The target is a bacterial DUF433 domain-containing protein, or possibly one domain of it. Its site is largely helical, with flanking loops, and the binder is a helical miniprotein of 79 residues.

Target sequence: MPDRIKKFIEQDPQIKNGMPIITGTRVTVAEIIDYLEEEKFIDKVIKDLKMAGVIIGREEILAALEFAKLRASDEAPTSKKTK

Starting binder: SKKELVLRKMMELLSKNNQFIKRLRYRVRKNGEPEGEEGAAVEEVEEELESMSEEELKELRKQYRKDQKEFIEIIDILQ

This is the structural model for those sequences.
Amino acid sequence: MPDRIKKFIEQDPQIKNGMPIITGTRVTVAEIIDYLEEEKFIDKVIKDLKMAGVIIGREEILAALEFAKLRASDEAPTSKKTK
Amino acid sequence: SKKELVLRKMMELLSKNNQFIKRLRYRVRKNGEPEGEEGAAVEEVEEELESMSEEELKELRKQYRKDQKEFIEIIDILQ
Repeated sequence: MPDRIKKFIEQDPQIKNGMPIITGTRVTVAEIIDYLEEEKFIDKVIKDLKMAGVIIGREEILAALEFAKLRASDEAPTSKKTK
Repeated sequence: SKKELVLRKMMELLSKNNQFIKRLRYRVRKNGEPEGEEGAAVEEVEEELESMSEEELKELRKQYRKDQKEFIEIIDILQ
């Protein structure tokens, strides 16, 4: 069981339509990935979010990446459940 | 450091505008079964795939698996 995901990722239907978010914030996992795409270093992502008023650390960013890994790992391209 | 190099590689992968990255972004937004606007977005992606030839789909699936594997391996190193 991914302890980091359980600790730092939540889904609440009343927040961002139930999109996965960082606990205690309104920042979605998708937004974290967008920040990582734009930046070269995790420390810069943390700094940029802090300047935008969102306090998150390295553990929260790793949790978002681990969540994305689970979503990527559950998809088997052209996988069929035919026995 | 090694973790900084791996993070740079992740950020380079995320900046690619390929089918794996597009689907990953969509999946991390999903909160369950499609409904309303989300259902329309899924249908749009399916229409794009339906317009491809068998050879294009074969190459797309091959590249998709490579990108998926790279993504997973990078995250495993970061742990």

Every structure and binding effect described here is computed, not measured. Each mutant is compared with the reference, the best design so far, which at first is the starting binder. Residues belong to the binder unless marked as the target's.

Problem. Is the predicted effect of N31Q with I72M on affinity positive, negative, or null?

Solution. Negative. In the reference, N31 on helix 2 rests against target G18, and I72 on helix 4 against target K69. The mutant cannot be placed reliably on the target. Either longer side chain might fit poorly, but the pair does not reveal which.

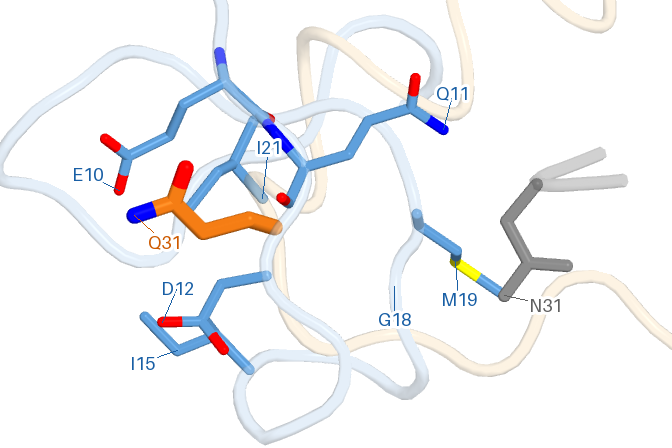
N31Q laid onto the reference pose near target Q11, G18 and M19, with the old side chain gray, the new one orange and target residues blue. Here and below, any dashes link polar atoms that lie close in one sampled model; a bond that most other predictions lack is treated as absent in the text.

Problem. Assess whether V28I damages predicted binding.

Solution. It does; binding suffers. V28 on helix 2 nestles against target V29, A30 and A68, while the mutant has no dependable pose. Isoleucine keeps the hydrophobic character and adds just one carbon, which suggests that space here is tight.

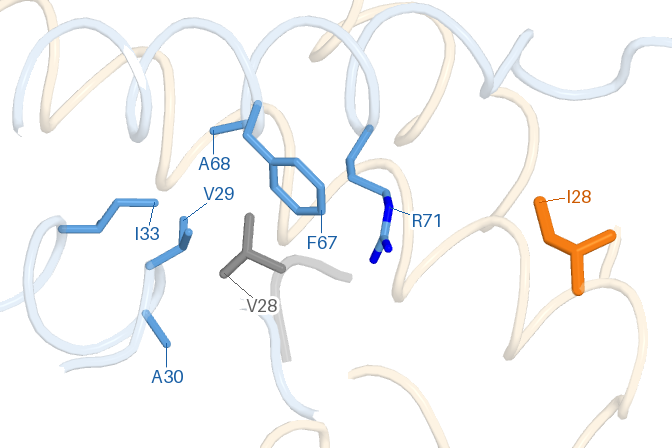
V28I laid onto the reference pose among target V29, A30, F67 and A68.

Problem. Determine whether modelled binding rises after R61K with I75M.

Solution. No, it falls sharply. On helix 4, R61 touches target T78, and I75 lies against target L65, E66 and K69. Both mutations look conservative, yet the binder's placement becomes uncertain. Isoleucine's branched shape may matter, though neither change is tested alone.

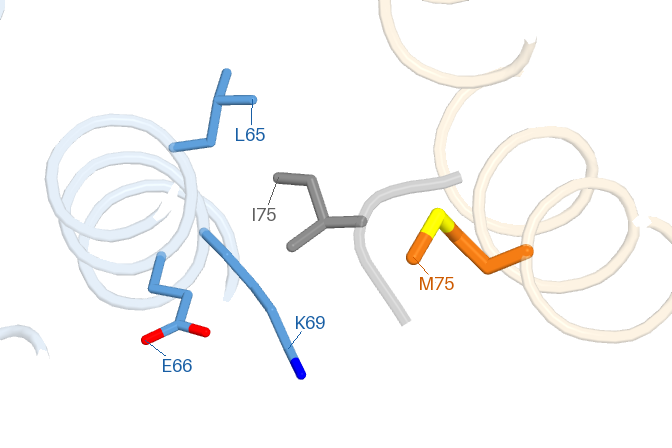
I75M laid onto the reference pose beside target L65, E66 and K69.

Problem. Is the computed effect of F71E on affinity positive, negative, or null?

Solution. Strongly negative. The ring of F71, on helix 4, covers target A68, K69 and A72. With glutamate, no convincing complex forms, probably because a charged group is a poor cover for alanine methyl groups.

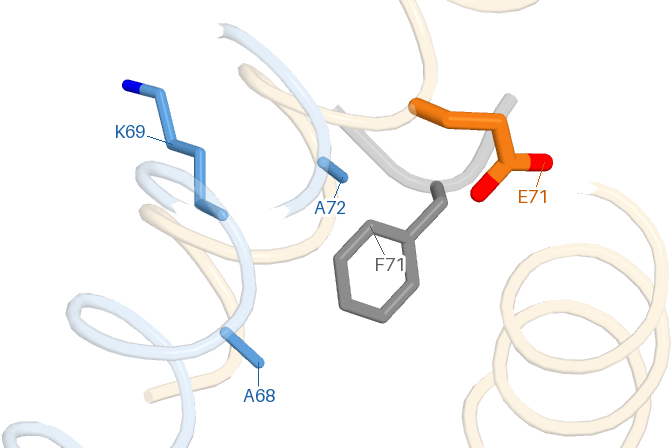
F71E laid onto the reference pose against target A68, K69 and A72.

Problem. Assess whether L14I with R27L damages modelled binding.

Solution. It does, severely. L14 on helix 1 meets target L36 and E37, while R27 on helix 2 leans on target R71 and hydrogen-bonds to its backbone. The mutant has no trustworthy pose. Leucine's side chain cannot make that bond, but the altered branching at position 14 could also be responsible.

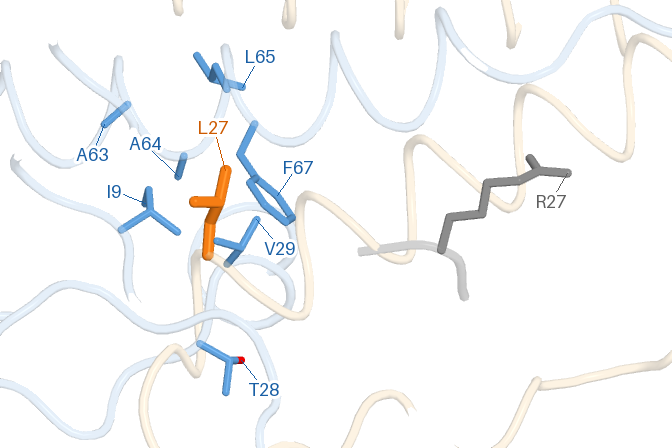
R27L laid onto the reference pose, with target T28, V29, A64 and F67.

Problem. Determine whether predicted binding rises after R27F with R65V.

Solution. No, it falls steeply. Phenylalanine cannot replace the hydrogen bond from R27 to target R71, and R65 on helix 4 has no consistent target contact to lose. With the pose again unresolved, suspicion falls on position 27, though it is not isolated.

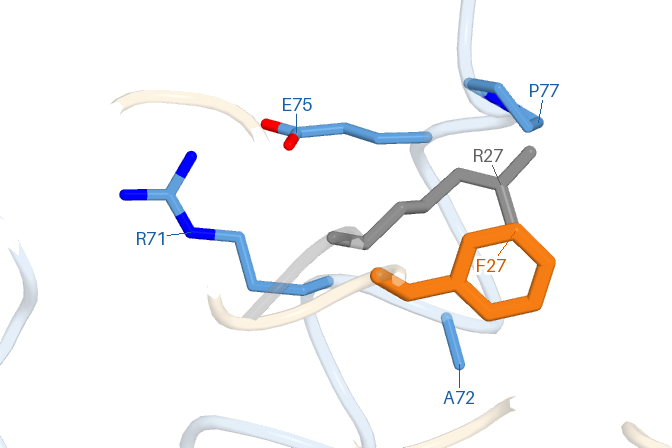
R27F near target R71, A72, E75 and P77.

Problem. Is R23I expected to have a positive, negative, or null effect on affinity?

Solution. Strongly positive. R23 on helix 2 only grazes target E75, whereas isoleucine settles against target P77, whose nonpolar ring plausibly suits it. L24 and R25 gain contact with target I33. R27 trades its contacts with target R71 for a hydrogen bond to the backbone of target E75, and K30 loses its bond to target R71. This mutant becomes the reference.

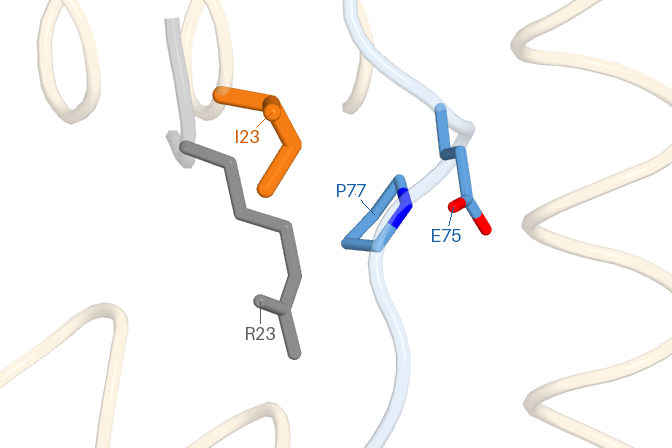
R23I beside target E75 and P77.

Problem. Assess whether L49F damages computed binding.

Solution. It does; binding weakens. L49 on helix 3 skims target P77 and S79, and phenylalanine makes fuller contact with that proline. Despite some gains elsewhere, L24 and R25 lose target I33, and N31 loses a backbone hydrogen bond to target Q11. The larger ring may improve local packing at the expense of helix 2.

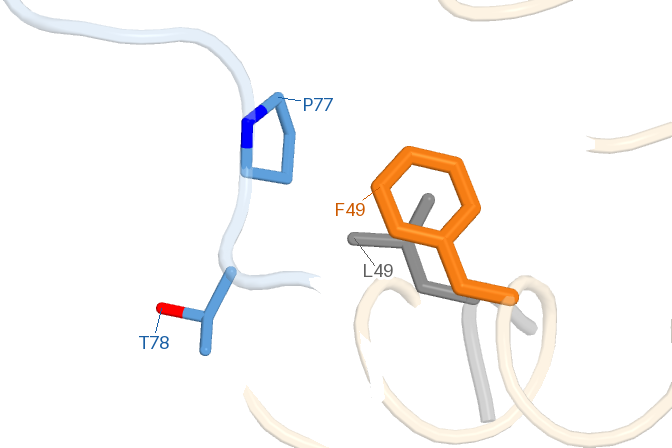
L49F near target P77 and T78, with the old binder laid onto the new pose.

Problem. Determine whether modelled binding rises after L60K.

Solution. No, it falls. L60 on helix 4 brushes target P77, while lysine finds no lasting partner. The pose shifts, rearranging helix 1: E4 loses its salt bridge to target R58, and K3 comes near that same positive charge. The cost may therefore arise far from the mutation.

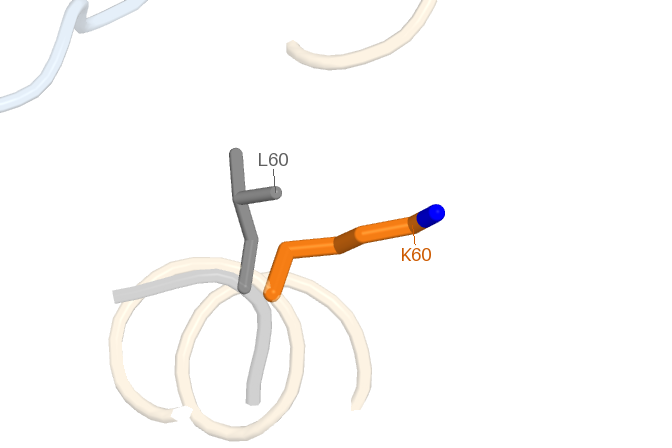
L60K with the old binder laid onto the new pose and no target residue close enough to draw.

Problem. Is the predicted effect of L24I with E38S on affinity positive, negative, or null?

Solution. Strongly negative. L24 on helix 2 spans target I33, A68 and A72. E38 on helix 3 touches target M19 and sits near the like charge of target E31. Serine should ease that repulsion, yet no reliable pose emerges. Disturbed packing at either position could outweigh the relief.

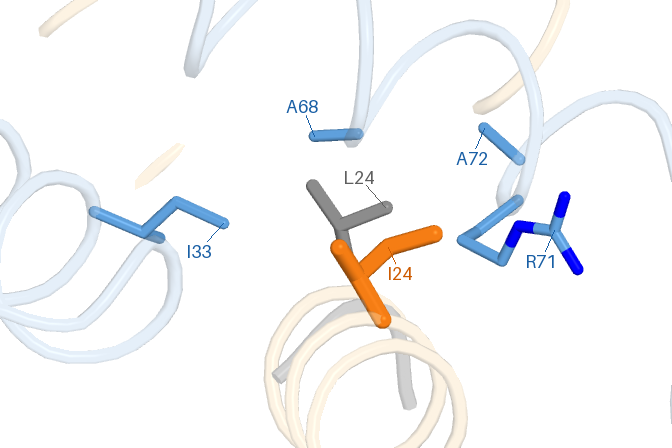
L24I among target I33, A68, R71 and A72.

Problem. Assess whether Y64Q damages modelled binding.

Solution. It does, badly. Y64 on helix 4 lies against target A76 and P77 and hydrogen-bonds to the backbone of target A72. The mutant's placement is uncertain. Glutamine can also form hydrogen bonds, but probably lacks the reach and broad surface to do both jobs.

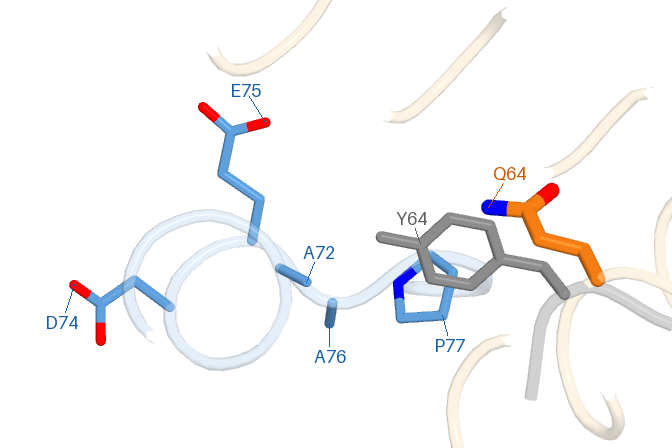
Y64Q beside target A72, A76 and P77.

Problem. Determine whether computed binding rises after D76I.

Solution. No, it drops sharply. D76 on helix 4 forms a salt bridge with target K69, which isoleucine scarcely reaches. The bridge between E4 and target R58 also disappears. Charge pairing seems more useful here than extra hydrophobic surface.

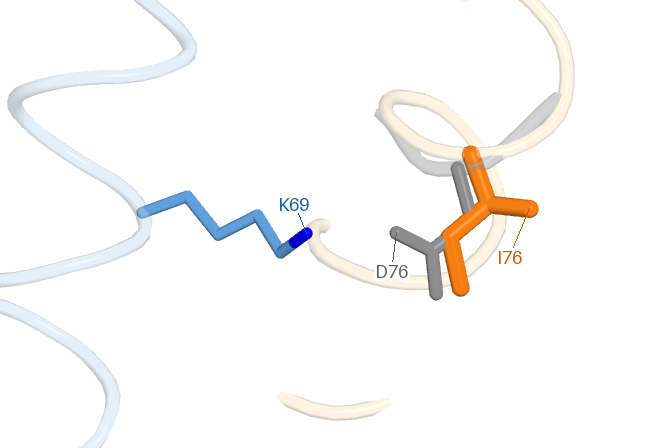
D76I next to target K69.

Problem. Is N31E expected to have a positive, negative, or null effect on affinity?

Solution. Strongly positive. In the current reference, N31 sits against target P20, F67 and R71, and its backbone bonds to target Q11. Glutamate keeps these contacts and turns a hydrogen bond with target R71 into a salt bridge, while V28 gains target P20. Charge is the likely reason. The similarly sized but neutral glutamine fares worse, although with a second mutation and an earlier reference. N31E is carried forward.

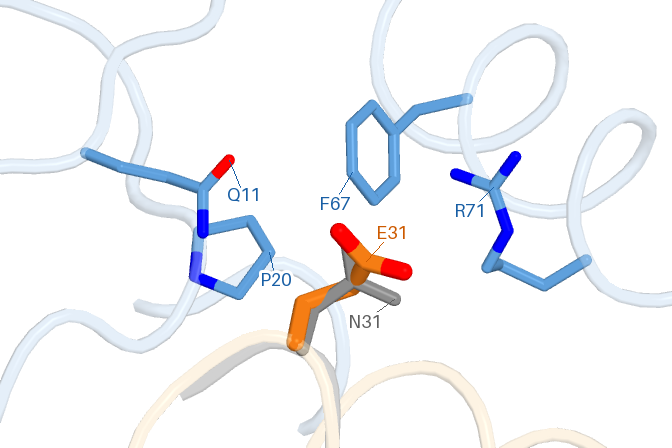
N31E among target Q11, P20, F67 and R71.

Problem. Assess whether M10S with I21T damages predicted binding.

Solution. It doesn't; binding improves. On helix 1, serine keeps methionine's contact with target L65. On helix 2, threonine keeps target E37 but gives up target I33. F20 now reaches target A72, R25 reaches target A30, and R27 regains its bond to the backbone of target R71. Smaller side chains may let the helices settle, but neither mutation earns the credit alone. Both join the reference.

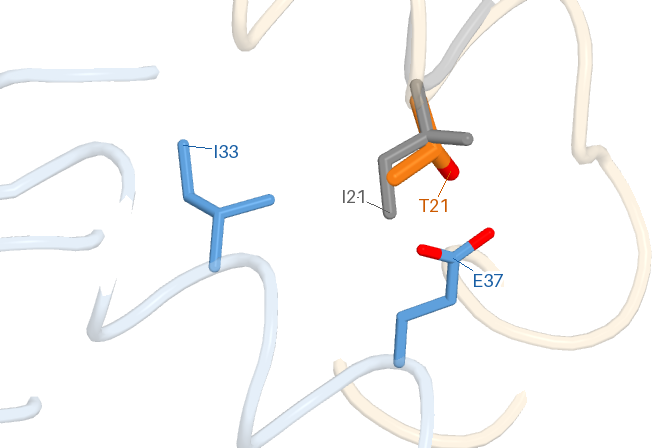
I21T beside target I33 and E37.

Problem. Determine whether modelled binding rises after E33H with R61M.

Solution. No, it falls. The loop residue E33 bonds backbone to backbone with target N17, a link absent with histidine. Position 61 moves from target A76 to target P77 and T78, while L49 and L60 lose that proline and Y64 loses its bond to target A72. Methionine may displace its neighbours, though the loop change could matter as much.

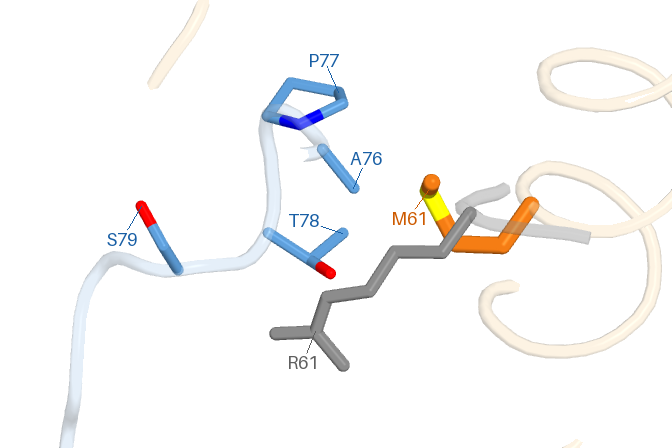
R61M near target A76, P77, T78 and S79.

Problem. Is the computed effect of S53E on affinity positive, negative, or null?

Solution. Essentially null. Neither serine nor glutamate holds a target contact from this loop position. R61 gains a hydrogen bond to the backbone of target A76 without evident benefit, and the reference keeps S53.

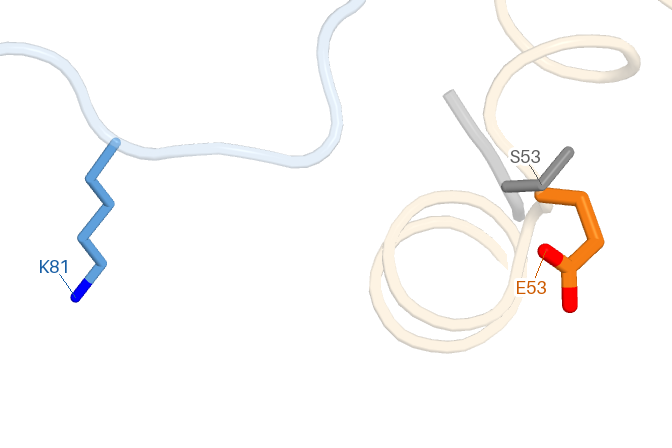
S53E with target K81.

Problem. Assess whether F71R damages predicted binding.

Solution. It does, severely. F71 now lies across target L65, A68, K69 and A72, and arginine leaves no credible pose. Since both charges fare poorly here, the likely problem is loss of the nonpolar ring.

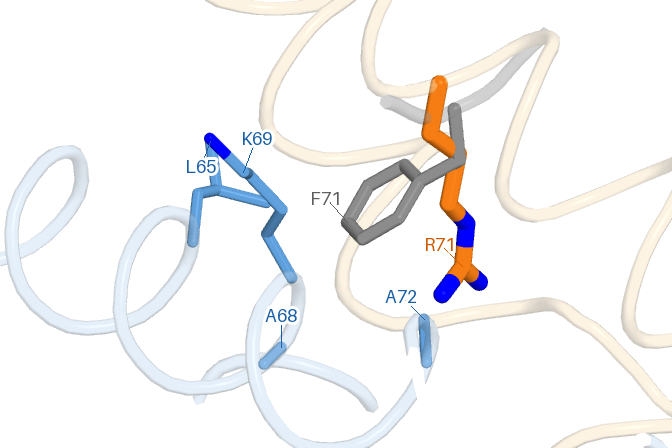
F71R laid onto the reference pose against target L65, A68, K69 and A72.

The best design overall carries M10S, I21T, R23I and N31E. It is predicted to bind far better than the start, with a confidently modelled interface.

Final binder: SKKELVLRKSMELLSKNNQFTKILRYRVRKEGEPEGEEGAAVEEVEEELESMSEEELKELRKQYRKDQKEFIEIIDILQ

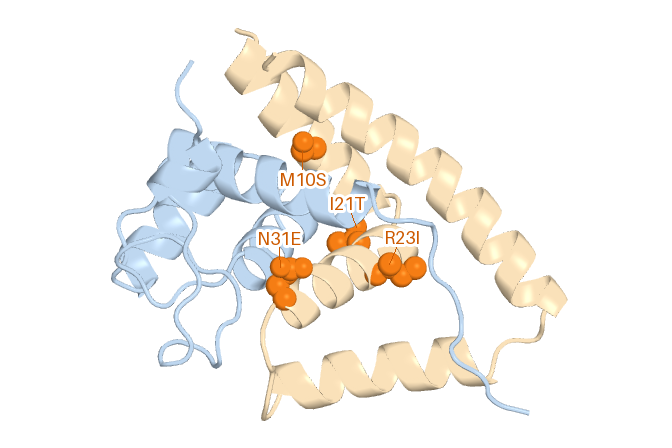
The final complex, with the target pale blue, the binder pale orange and side chains that differ from the start as orange spheres.

The predictions favor a closely fitted nonpolar centre: L24 and F71 over target A68 and A72, with a compact valine at 28. Around target P77, they favor isoleucine at 23, leucines at 49 and 60, and a tyrosine at 64 that both packs and hydrogen-bonds. Small polar residues at 10 and 21 are favored as a pair.

Around that centre, the models prefer complementary charges, especially E31 against target R71 and D76 against target K69. The best design also pairs R25 with target D34 and E37, and E4 with target R58, though neither position is varied. R27 appears worth keeping for its hydrogen bonds to the target backbone, on evidence from paired mutations only. The predictions argue against a charge at 71, lysine at 60, extra bulk at 28 or 49, and giving up the ring at 64 or the acid at 76.